# Fitting an antibody to a charged helical surface

A helical surface that mixes charged side chains with small nonpolar patches poses an awkward chemical problem. A binder must cover the nonpolar parts while replacing the hydrogen bonds that nearby polar groups lose when water is pushed aside. The target here, an unannotated protein from an Actinomycetes bacterium (possibly a single domain of it), presented such a surface to an antibody Fv. All structures and binding effects described below were computed, and none was measured.

Target sequence: MIDDITMMIQAQRDAAWSEVARRLAHEIKNPLTPIQLSAERIKHKLGAKLNKDDTDVLNKAVATIVNQVDAMKGLSGDSSPWKLK

Starting antibody: VH: DVQLQESGPSLVKPSQTLSLTCSVTGDSVSRDLWSWIRKFPGNRLEYMGYVLSTGVISYNPSLKSRISITRDTSKNQYYLDLNSVTTEDTATYYCANLDGEYWGQGTLVTVSA VL: DIVLTQSPATLSVTPGNSVSLSCRASQSVGGFLHWYQQKSHESPRLLIKFASELESGIPSRFSGSGSGTDFTLSINSVETEDFGMYFCQQSYSNPFTFGGGTKLEIK

A model of the two together, with the target as the first chain:
């Protein structure tokens, strides 16, 4: 998912595609906050109800989702490729 | 039983840094999602920013160059720093969990020479 | 920023009557719209989360509806304890924003 957004932003660096990439990145960015919060809420509300092994799986999955989505928010918040780390 | 309490100065001079502490009891600051919200004179509420349990932070873009939110799990506290304040930063400041279930009592901070 | 426009700004009601408060978003917020009550000298109190989910401990006379851009908070048979300010808040997009509020007052 992150690679697709990065490639799409970079492919739109051509003058003709810069406007489309900027608009698309903005539209993708809008739903990312709810995804992060939903993942965190699952961890917070349900984590105490699981045994240790299931809690460890949940925590790792939520951390992956939250961190990957956060990286995507940084990417979509700026059309410049040099800010993609 | 989760409780939040703001603490910090009630008067700050222009150009200084406003620093507030939220003390959390009844839950771990590392477990929930935590926010700072302020209410200006005239009943306008502004969401300043939040920190996720993973440590991911989000700031209101209007404050991004001036705001910092941090946590200290050993003290079970999280913090607001707002740099370079002006009289327009006079407001009641609230700490709250992100879902809005728990709020501190609010602390009025006046920015005045 | 997503602007939340609340109407009316002030709503006068006789206790026992029912009212509806409106919150309109400048763009879709899906179902990520929440309602708070704030009385004088108190902290905000969460009433409704995710447009229609009643928060634990909130009387069932409060209900919420809507999605996308148009949201309604309904109070069936207003009680004297319900007077105060009501705010909507969206958690769809950063920055999270609040509406300007509706003041519910005794007629």
């Amino acid at each position: 998912m992150i690679d697709d957004i990065t490639m799409m932003i970079q492919a739109q660096r051509d003058a003709a595609w810069s406007e489309v990439a900027r608009r698309l990145a903005h539209e993708i960015k809008n739903p990312l906050t709810p995804i992060q919060l939903s993942a965190e809420r699952i961890k917070h509300k349900l984590g105490a109800k699981l045994n240790k092994d299931d809690t460890d799986v949940l925590n790792k999955a939520v951390a992956t989702i939250v961190n990957q989505v956060d990286a995507m928010k940084g990417l979509s918040g700026d059309s410049s490729p040099w800010k993609l780390k | 039983d989760v409780q939040l309490q703001e603490s910090g100065p009630s008067l700050v001079k222009p150009s200084q840094t406003l620093s507030l502490t939220c003390s959390v009891t009844g839950d771990s600051v590392s477990r929930d999602l935590w926010s700072w919200i302020r209410k200006f004179p005239g009943n306008r509420l502004e969401y300043m920013g939040y920190v996720l349990s993973t440590g991911v932070i989000s700031y209101n873009p209007s404050l991004k160059s001036r705001i910092s939110i941090t946590r200290d799990t050993s003290k079970n506290q999280y913090y607001l720093d707002l740099n370079s304040v002006t009289t327009e930063d006079t407001a009641t400041y609230y700490c709250a969990n992100l879902d809005g279930e728990y709020w501190g009592q609010g602390t009025l901070v006046t920015v005045s020479a | 920023d997503i602007v939340l426009t609340q109407s009316p700004a002030t709503l006068s009601v006789t206790p026992g009557n029912s009212v509806s408060l409106s919150c309109r978003a400048s763009q879709s917020v899906g179902g990520f719209l929440h309602w708070y009550q704030q009385k004088s000298h108190e902290s905000p109190r969460l009433l409704i989360k995710f447009a229609s989910e009643l928060e634990s401990g909130i009387p069932s006379r409060f209900s919420g509806s809507g999605s996308g851009t148009d949201f309604t908070l309904s109070i069936n048979s207003v009680e004297t304890e319900d007077f105060g300010m009501y705010f909507c808040q969206q958690s769809y997009s950063n920055p999270f924003t609040f509406g300007g509020g509706t003041k519910l007052e005794i007629k």

Numbering runs sequentially along each chain and follows no antibody scheme. Binder residues carry the label VH or VL, and unlabelled residues belong to the target. At each step, a script made one or more swaps in the parent sequence, meaning the best design up to that point.

In the starting model, the VH loops met Glu40, Arg41, Lys43 and His44, along with nonpolar Leu37 and Val66. The VL loops laid aromatic rings against Asn30, Thr33, Pro34, Leu37 and Arg41.

## 1. VH D32N, VL F32Y and VL E53Q

When VH D32N, VL F32Y and VL E53Q were introduced, predicted binding improved. VH Asn32 packed against His44 and hydrogen-bonded to it as the aspartate had, but without the charge. VL Tyr32 kept a ring against Pro34, and VL position 53 had no lasting contact before or after.

Elsewhere, VL Asn94 gained a hydrogen bond to Thr33, while VH Leu52 lost contact with Gln36. No single swap could be credited, and all three were carried forward.

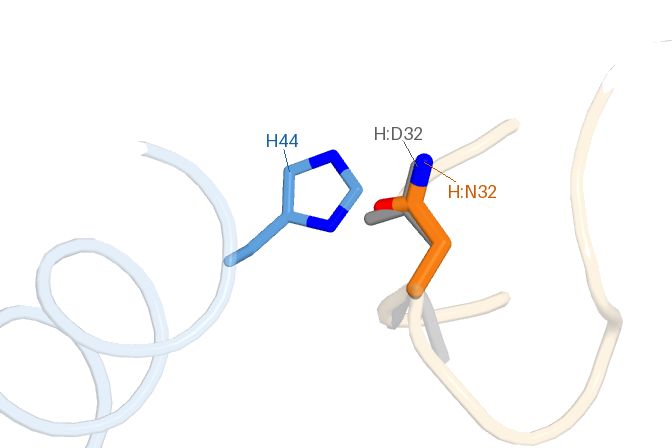
VH D32N beside target His44, with the old side chain in gray, the new one in orange and the target in blue. Here and below, any dashes link polar atoms that lie close in one sampled model; only those that persist from model to model count as bonds in the text.

## 2. VH E101I, VL S91P and VL N94Q

The predicted effect of VH E101I, VL S91P and VL N94Q on binding was unfavorable. The longer VL Gln94 lost the hydrogen bond to Thr33 and only grazed that residue and Lys73. VL position 91 remained marginal. VH Glu101, paired with Lys45 in the starting model, already lacked a stable partner, and isoleucine found none.

VH Asp27 gained a hydrogen bond to His44, but VH Thr54 slipped off Ala63 and VL Phe50 off Arg41. The losses may have outweighed the gain, and the parent sequence was kept.

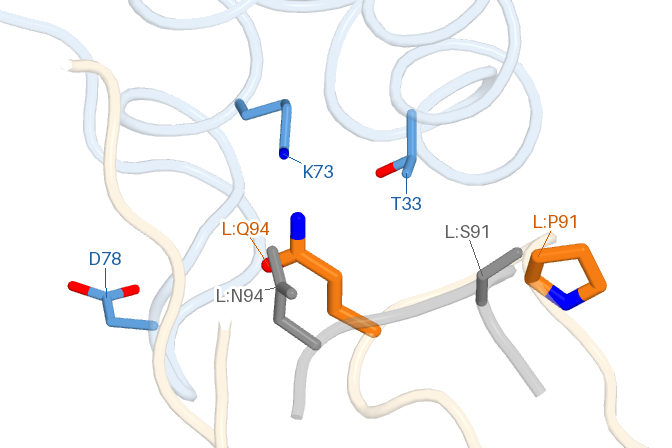
VL N94Q and VL S91P with target Thr33, Lys73 and Asp78.

## 3. VH T54S and VL F50D

Taken together, VH T54S and VL F50D appeared to disfavor binding in the model. VH Ser54 preserved the hydrogen bonds to Glu40 but, lacking threonine's methyl group, no longer rested against Ala63 and Val66. VL Phe50 had lain against Arg41, whereas aspartate made no lasting contact despite its complementary charge. Either loss of packing could explain the result, and neither swap was kept.

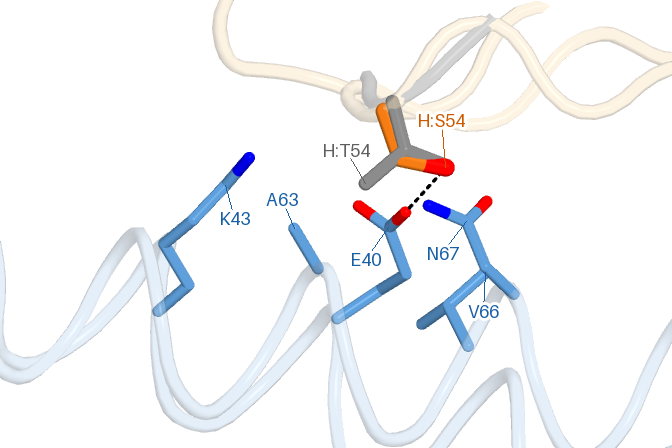
VH T54S with target Glu40, Lys43, Ala63, Val66 and Asn67.

## 4. VH Y50F, VL F50M and VL F96L

With VH Y50F, VL F50M and VL F96L made, predicted recognition of the target deteriorated sharply. In the parent sequence, VL Phe50 covered Arg41, VL Phe96 covered Thr33 and Leu37, and VH Tyr50 only brushed Thr33 and Lys73. The variant could not be placed reliably, so its contacts were unknown. Removing two broad aromatic faces was a plausible cause, and the set was dropped.

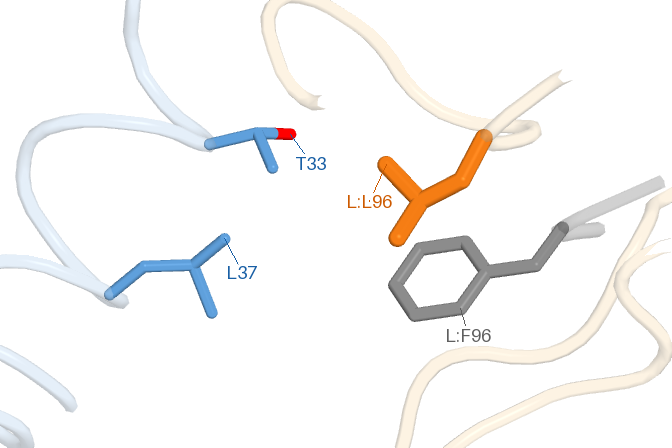
VL F96L with target Thr33 and Leu37.

## 5. VH L52F

When VH L52F was introduced alone, predicted binding weakened greatly. This CDR-H2 leucine had sat against Glu40, beside the residues that hydrogen-bonded to the carboxylate. With phenylalanine, no trustworthy arrangement of the complex emerged. The larger, rigid ring may have crowded that network, and leucine stayed.

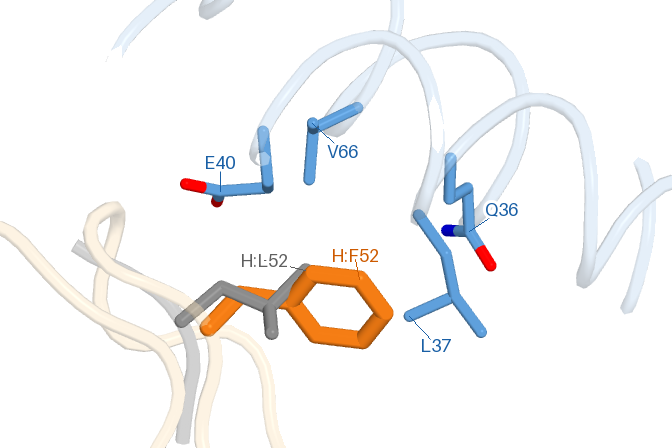
VH L52F with target Gln36, Leu37, Glu40 and Val66.

## 6. VH N32S, VH Y50Q and VH L52E

The computed effect of VH N32S, VH Y50Q and VH L52E on binding was strongly unfavorable. The swaps shortened a partner of His44, removed a ring near Thr33 and put an acid where leucine had touched Glu40. Repulsion between carboxylates was a reasonable suspect, but there was no dependable structure, and the three effects could not be separated. The parent sequence stood.

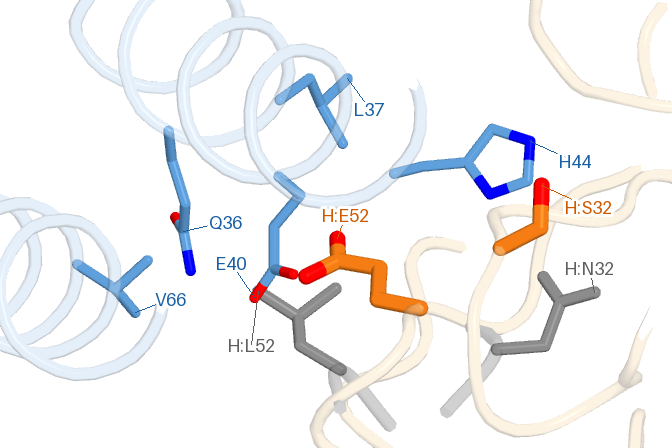
VH L52E and VH N32S with target Gln36, Leu37, Glu40, His44 and Val66.

## 7. VH N32R and VH S53F

As a pair, VH N32R and VH S53F appeared to disfavor predicted binding heavily. VH Ser53 had hydrogen-bonded to Glu40 and Lys43 through a hydroxyl that phenylalanine lacks. Arginine brought bulk and positive charge where VH Asn32 had met His44. Either could have disrupted the fit, though the new contacts were too uncertain to read. Both were discarded.

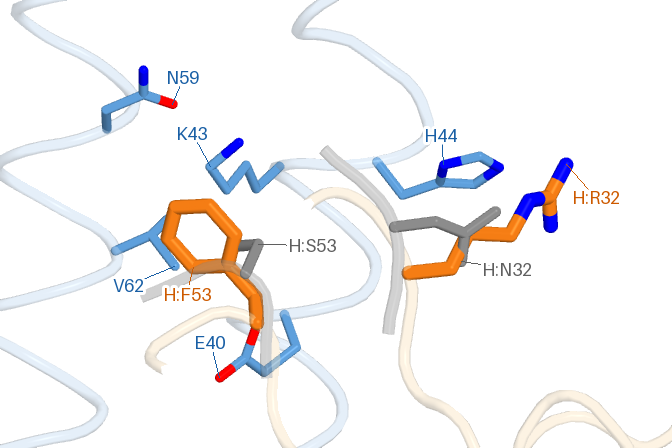
VH S53F and VH N32R with target Glu40, Lys43 and His44.

## 8. VH L98Y and VL F50I

Once VH L98Y and VL F50I were made, modelled recognition deteriorated severely. VH Leu98 had formed a simple nonpolar contact with Leu37, and VL Phe50 had offered a flat face to Arg41. Tyrosine may have been too large for the first role, or branched isoleucine poorly shaped for the second. The variant found no convincing position on the target and was set aside.

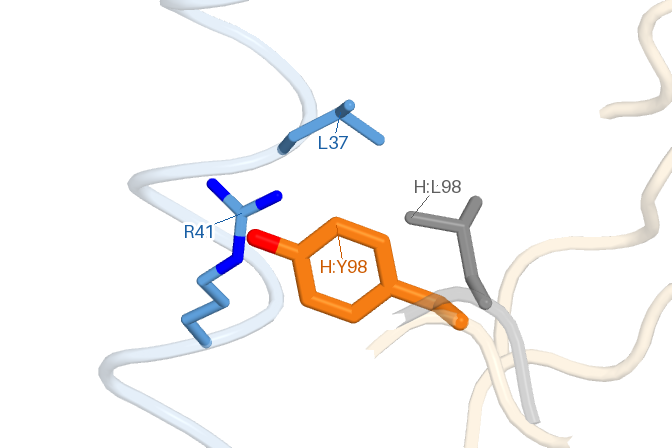
VH L98Y, laid onto the pose of the parent sequence, with target Leu37 and Arg41.

## 9. VH R31Y and VH S53R

Introducing VH R31Y and VH S53R greatly weakened predicted binding. VH Arg31 had only skimmed His44, whereas VH Ser53 had bonded to both Glu40 and Lys43. Arginine might seem a natural partner for Glu40, but it would probably need more room than serine and bring positive charge near Lys43. The modelled complex was too uncertain to confirm this, and neither swap was retained.

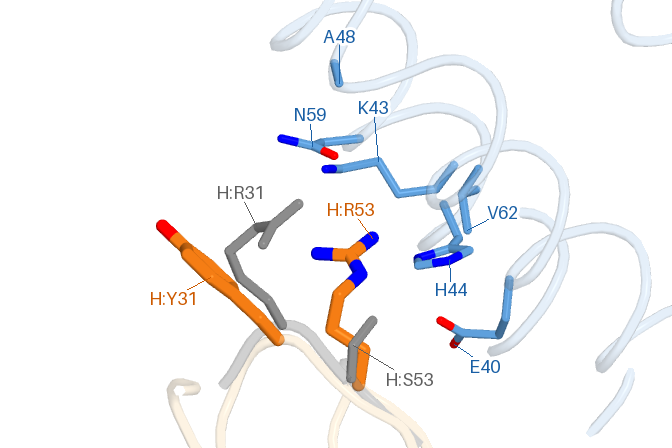
VH S53R and VH R31Y with target Glu40, Lys43, His44 and Ala48.

## 10. VH T54I and VL N94Q

For VH T54I with VL N94Q, the predicted effect on binding was unfavorable. VH Ile54 kept the packing against Ala63 and Val66 and the backbone hydrogen bond to Glu40, but lost the side-chain bond. VL Gln94 this time preserved the hydrogen bond to Thr33.

Serine in step 3 had kept threonine's polar role, and isoleucine now kept its nonpolar one. Both roles probably mattered, although neither swap was tested alone. The parent sequence was unchanged.

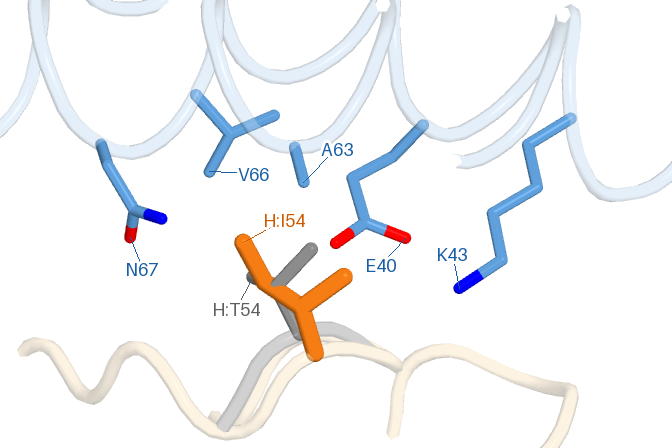
VH T54I with target Glu40, Lys43, Ala63, Val66 and Asn67.

## 11. VH L52I, VL F50G and VL S93D

In combination, VH L52I, VL F50G and VL S93D appeared to disfavor computed binding strongly. They reshaped a side chain touching Glu40, removed the ring against Arg41 and added a charge at a position with no regular target contact. No reliable binding geometry remained to show which mattered most, and all three were dropped.

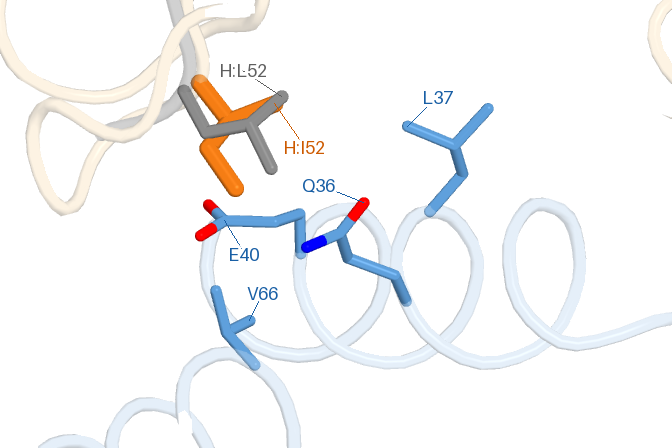
VH L52I with target Gln36, Leu37, Glu40 and Val66.

## 12. VH L52I

With only VH L52I made, predicted recognition deteriorated. Isoleucine touched Gln36 as well as Glu40, but the antibody shifted on the target. VH Tyr50 reached Leu37, and VH Val56 traded Val66 for Trp82. Meanwhile VH Thr54 left Ala63, and VL Asn94 lost its hydrogen bond to Thr33.

Branching closer to the backbone apparently changed how the loop sat, and the swap was not kept. The setback was smaller than in step 11, suggesting that one or both VL swaps there had added harm.

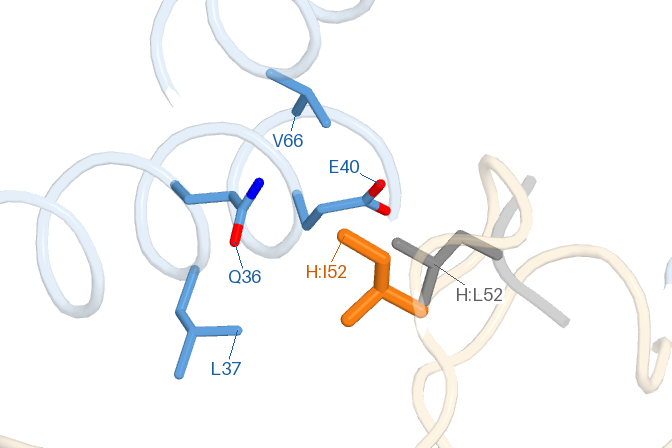
VH L52I as a single swap, with target Gln36, Leu37, Glu40 and Val66.

## 13. VH N32H and VH L98Y

When VH N32H and VH L98Y were introduced, predicted binding became far weaker. Rings replaced the amide that had bonded to His44 and the leucine that had met Leu37, and the new contacts could not be established. Both variants containing VH Tyr98 had now fared badly, which cast suspicion on it without isolating it. The parent sequence remained.

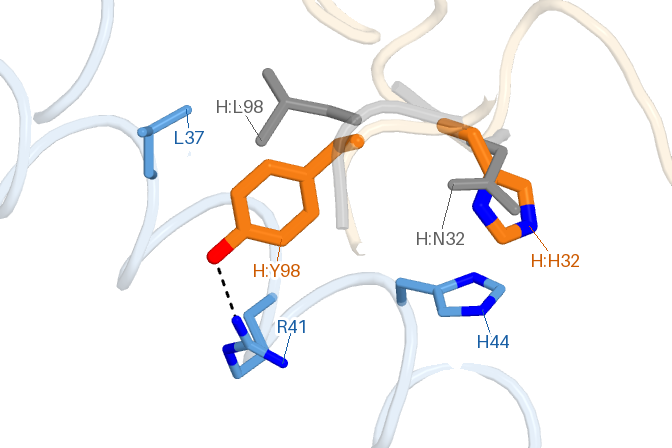
VH L98Y and VH N32H with target Leu37, Arg41 and His44.

## 14. VH L33R

The modelled effect of VH L33R on binding was strongly unfavorable. Leucine had rested against Glu40, and arginine yielded no credible placement, despite the possibility of a salt bridge. Its bulky charged tip may have been hard to bury there, particularly with Arg41 nearby. The swap was rejected.

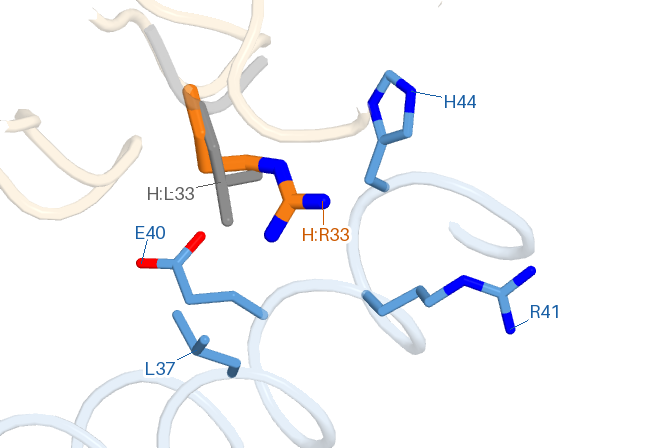
VH L33R with target Leu37, Glu40, Arg41 and His44.

## 15. VH L33M

Taken on its own, VH L33M appeared to favor binding in the prediction. Methionine kept leucine's contact with Glu40 and also reached Leu37. Flexible like arginine but uncharged, it probably fitted the neighboring nonpolar surface without the cost of burying a charge. VH Met33 joined the parent sequence.

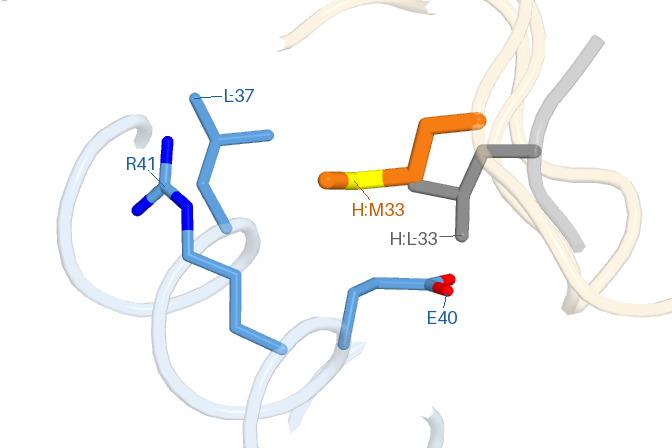
VH L33M with target Leu37, Glu40 and Arg41.

## 16. VH D27E and VL N94T

With VH D27E and VL N94T made, predicted recognition improved. VH Asp27 had scarcely reached His44, whereas glutamate, one methylene longer, packed against it and formed a hydrogen bond. VH Arg31 also settled against His44 and bonded to its backbone. VL Asn94 by now only grazed Thr33, and threonine stayed similarly marginal near Thr33 and Lys73.

VH Met33 lost its contact with Leu37. Fuller engagement of His44 was the likeliest reason for the net gain, though neither swap was isolated. Both were kept.

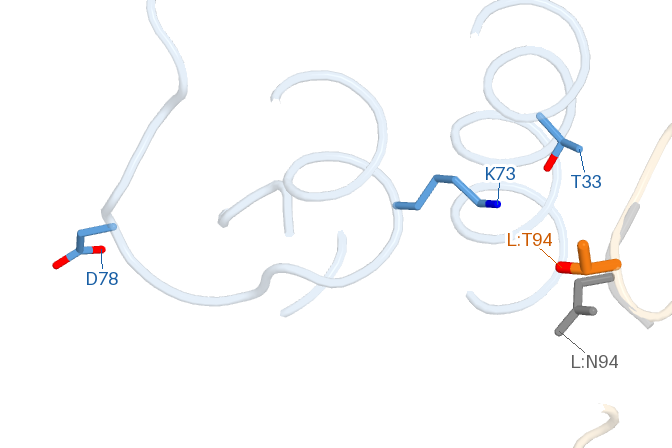
VL N94T with target Thr33, Lys73 and Asp78.

## What this target wants from a binder

The best design came from step 16 and carried VH D27E, D32N and L33M with VL F32Y, E53Q and N94T. Its predicted binding was far better than that of the starting antibody, although confidence in the modelled interface was only moderate.

Final antibody: VH: DVQLQESGPSLVKPSQTLSLTCSVTGESVSRNMWSWIRKFPGNRLEYMGYVLSTGVISYNPSLKSRISITRDTSKNQYYLDLNSVTTEDTATYYCANLDGEYWGQGTLVTVSA VL: DIVLTQSPATLSVTPGNSVSLSCRASQSVGGYLHWYQQKSHESPRLLIKFASQLESGIPSRFSGSGSGTDFTLSINSVETEDFGMYFCQQSYSTPFTFGGGTKLEIK

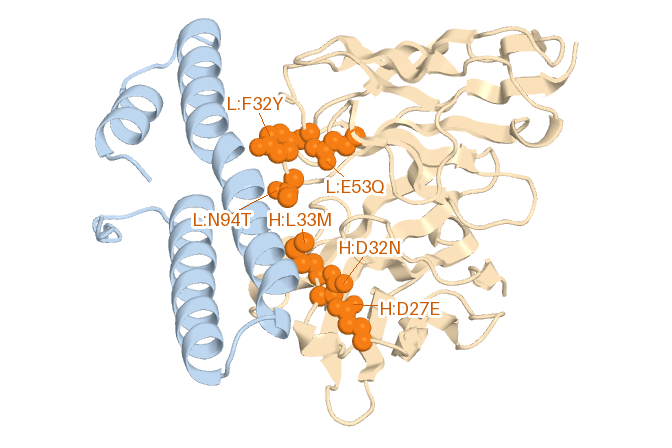
The whole final complex, with the target in pale blue, the binder in pale orange and side chains that differ from the start as orange spheres.

The predictions favored compact, uncharged partners around Glu40: a small hydroxyl at VH Ser53, both hydroxyl and methyl at VH Thr54, and nonpolar packing from VH Leu52 and VH Met33. At His44, they favored polar side chains able to reach and hydrogen-bond, supplied by VH Glu27, VH Arg31 and VH Asn32.

The favored design also met Arg41 with both an acid, VH Asp99, and a ring, VL Phe50. Aliphatic VH Leu98 and VH Val56 covered Leu37 and Val66, while aromatic VL Tyr32, VL Tyr92 and VL Phe96 lined the helix from Asn30 to Leu37.

Single swaps argued most directly against phenylalanine or isoleucine at VH position 52 and arginine at VH position 33. Combined swaps suggested, less firmly, avoiding bulk at VH positions 53 and 98 and keeping the rings at VL positions 50 and 96. Despite the charges on this surface, the predictions favored close fit and preserved hydrogen bonds over simply adding an opposite charge.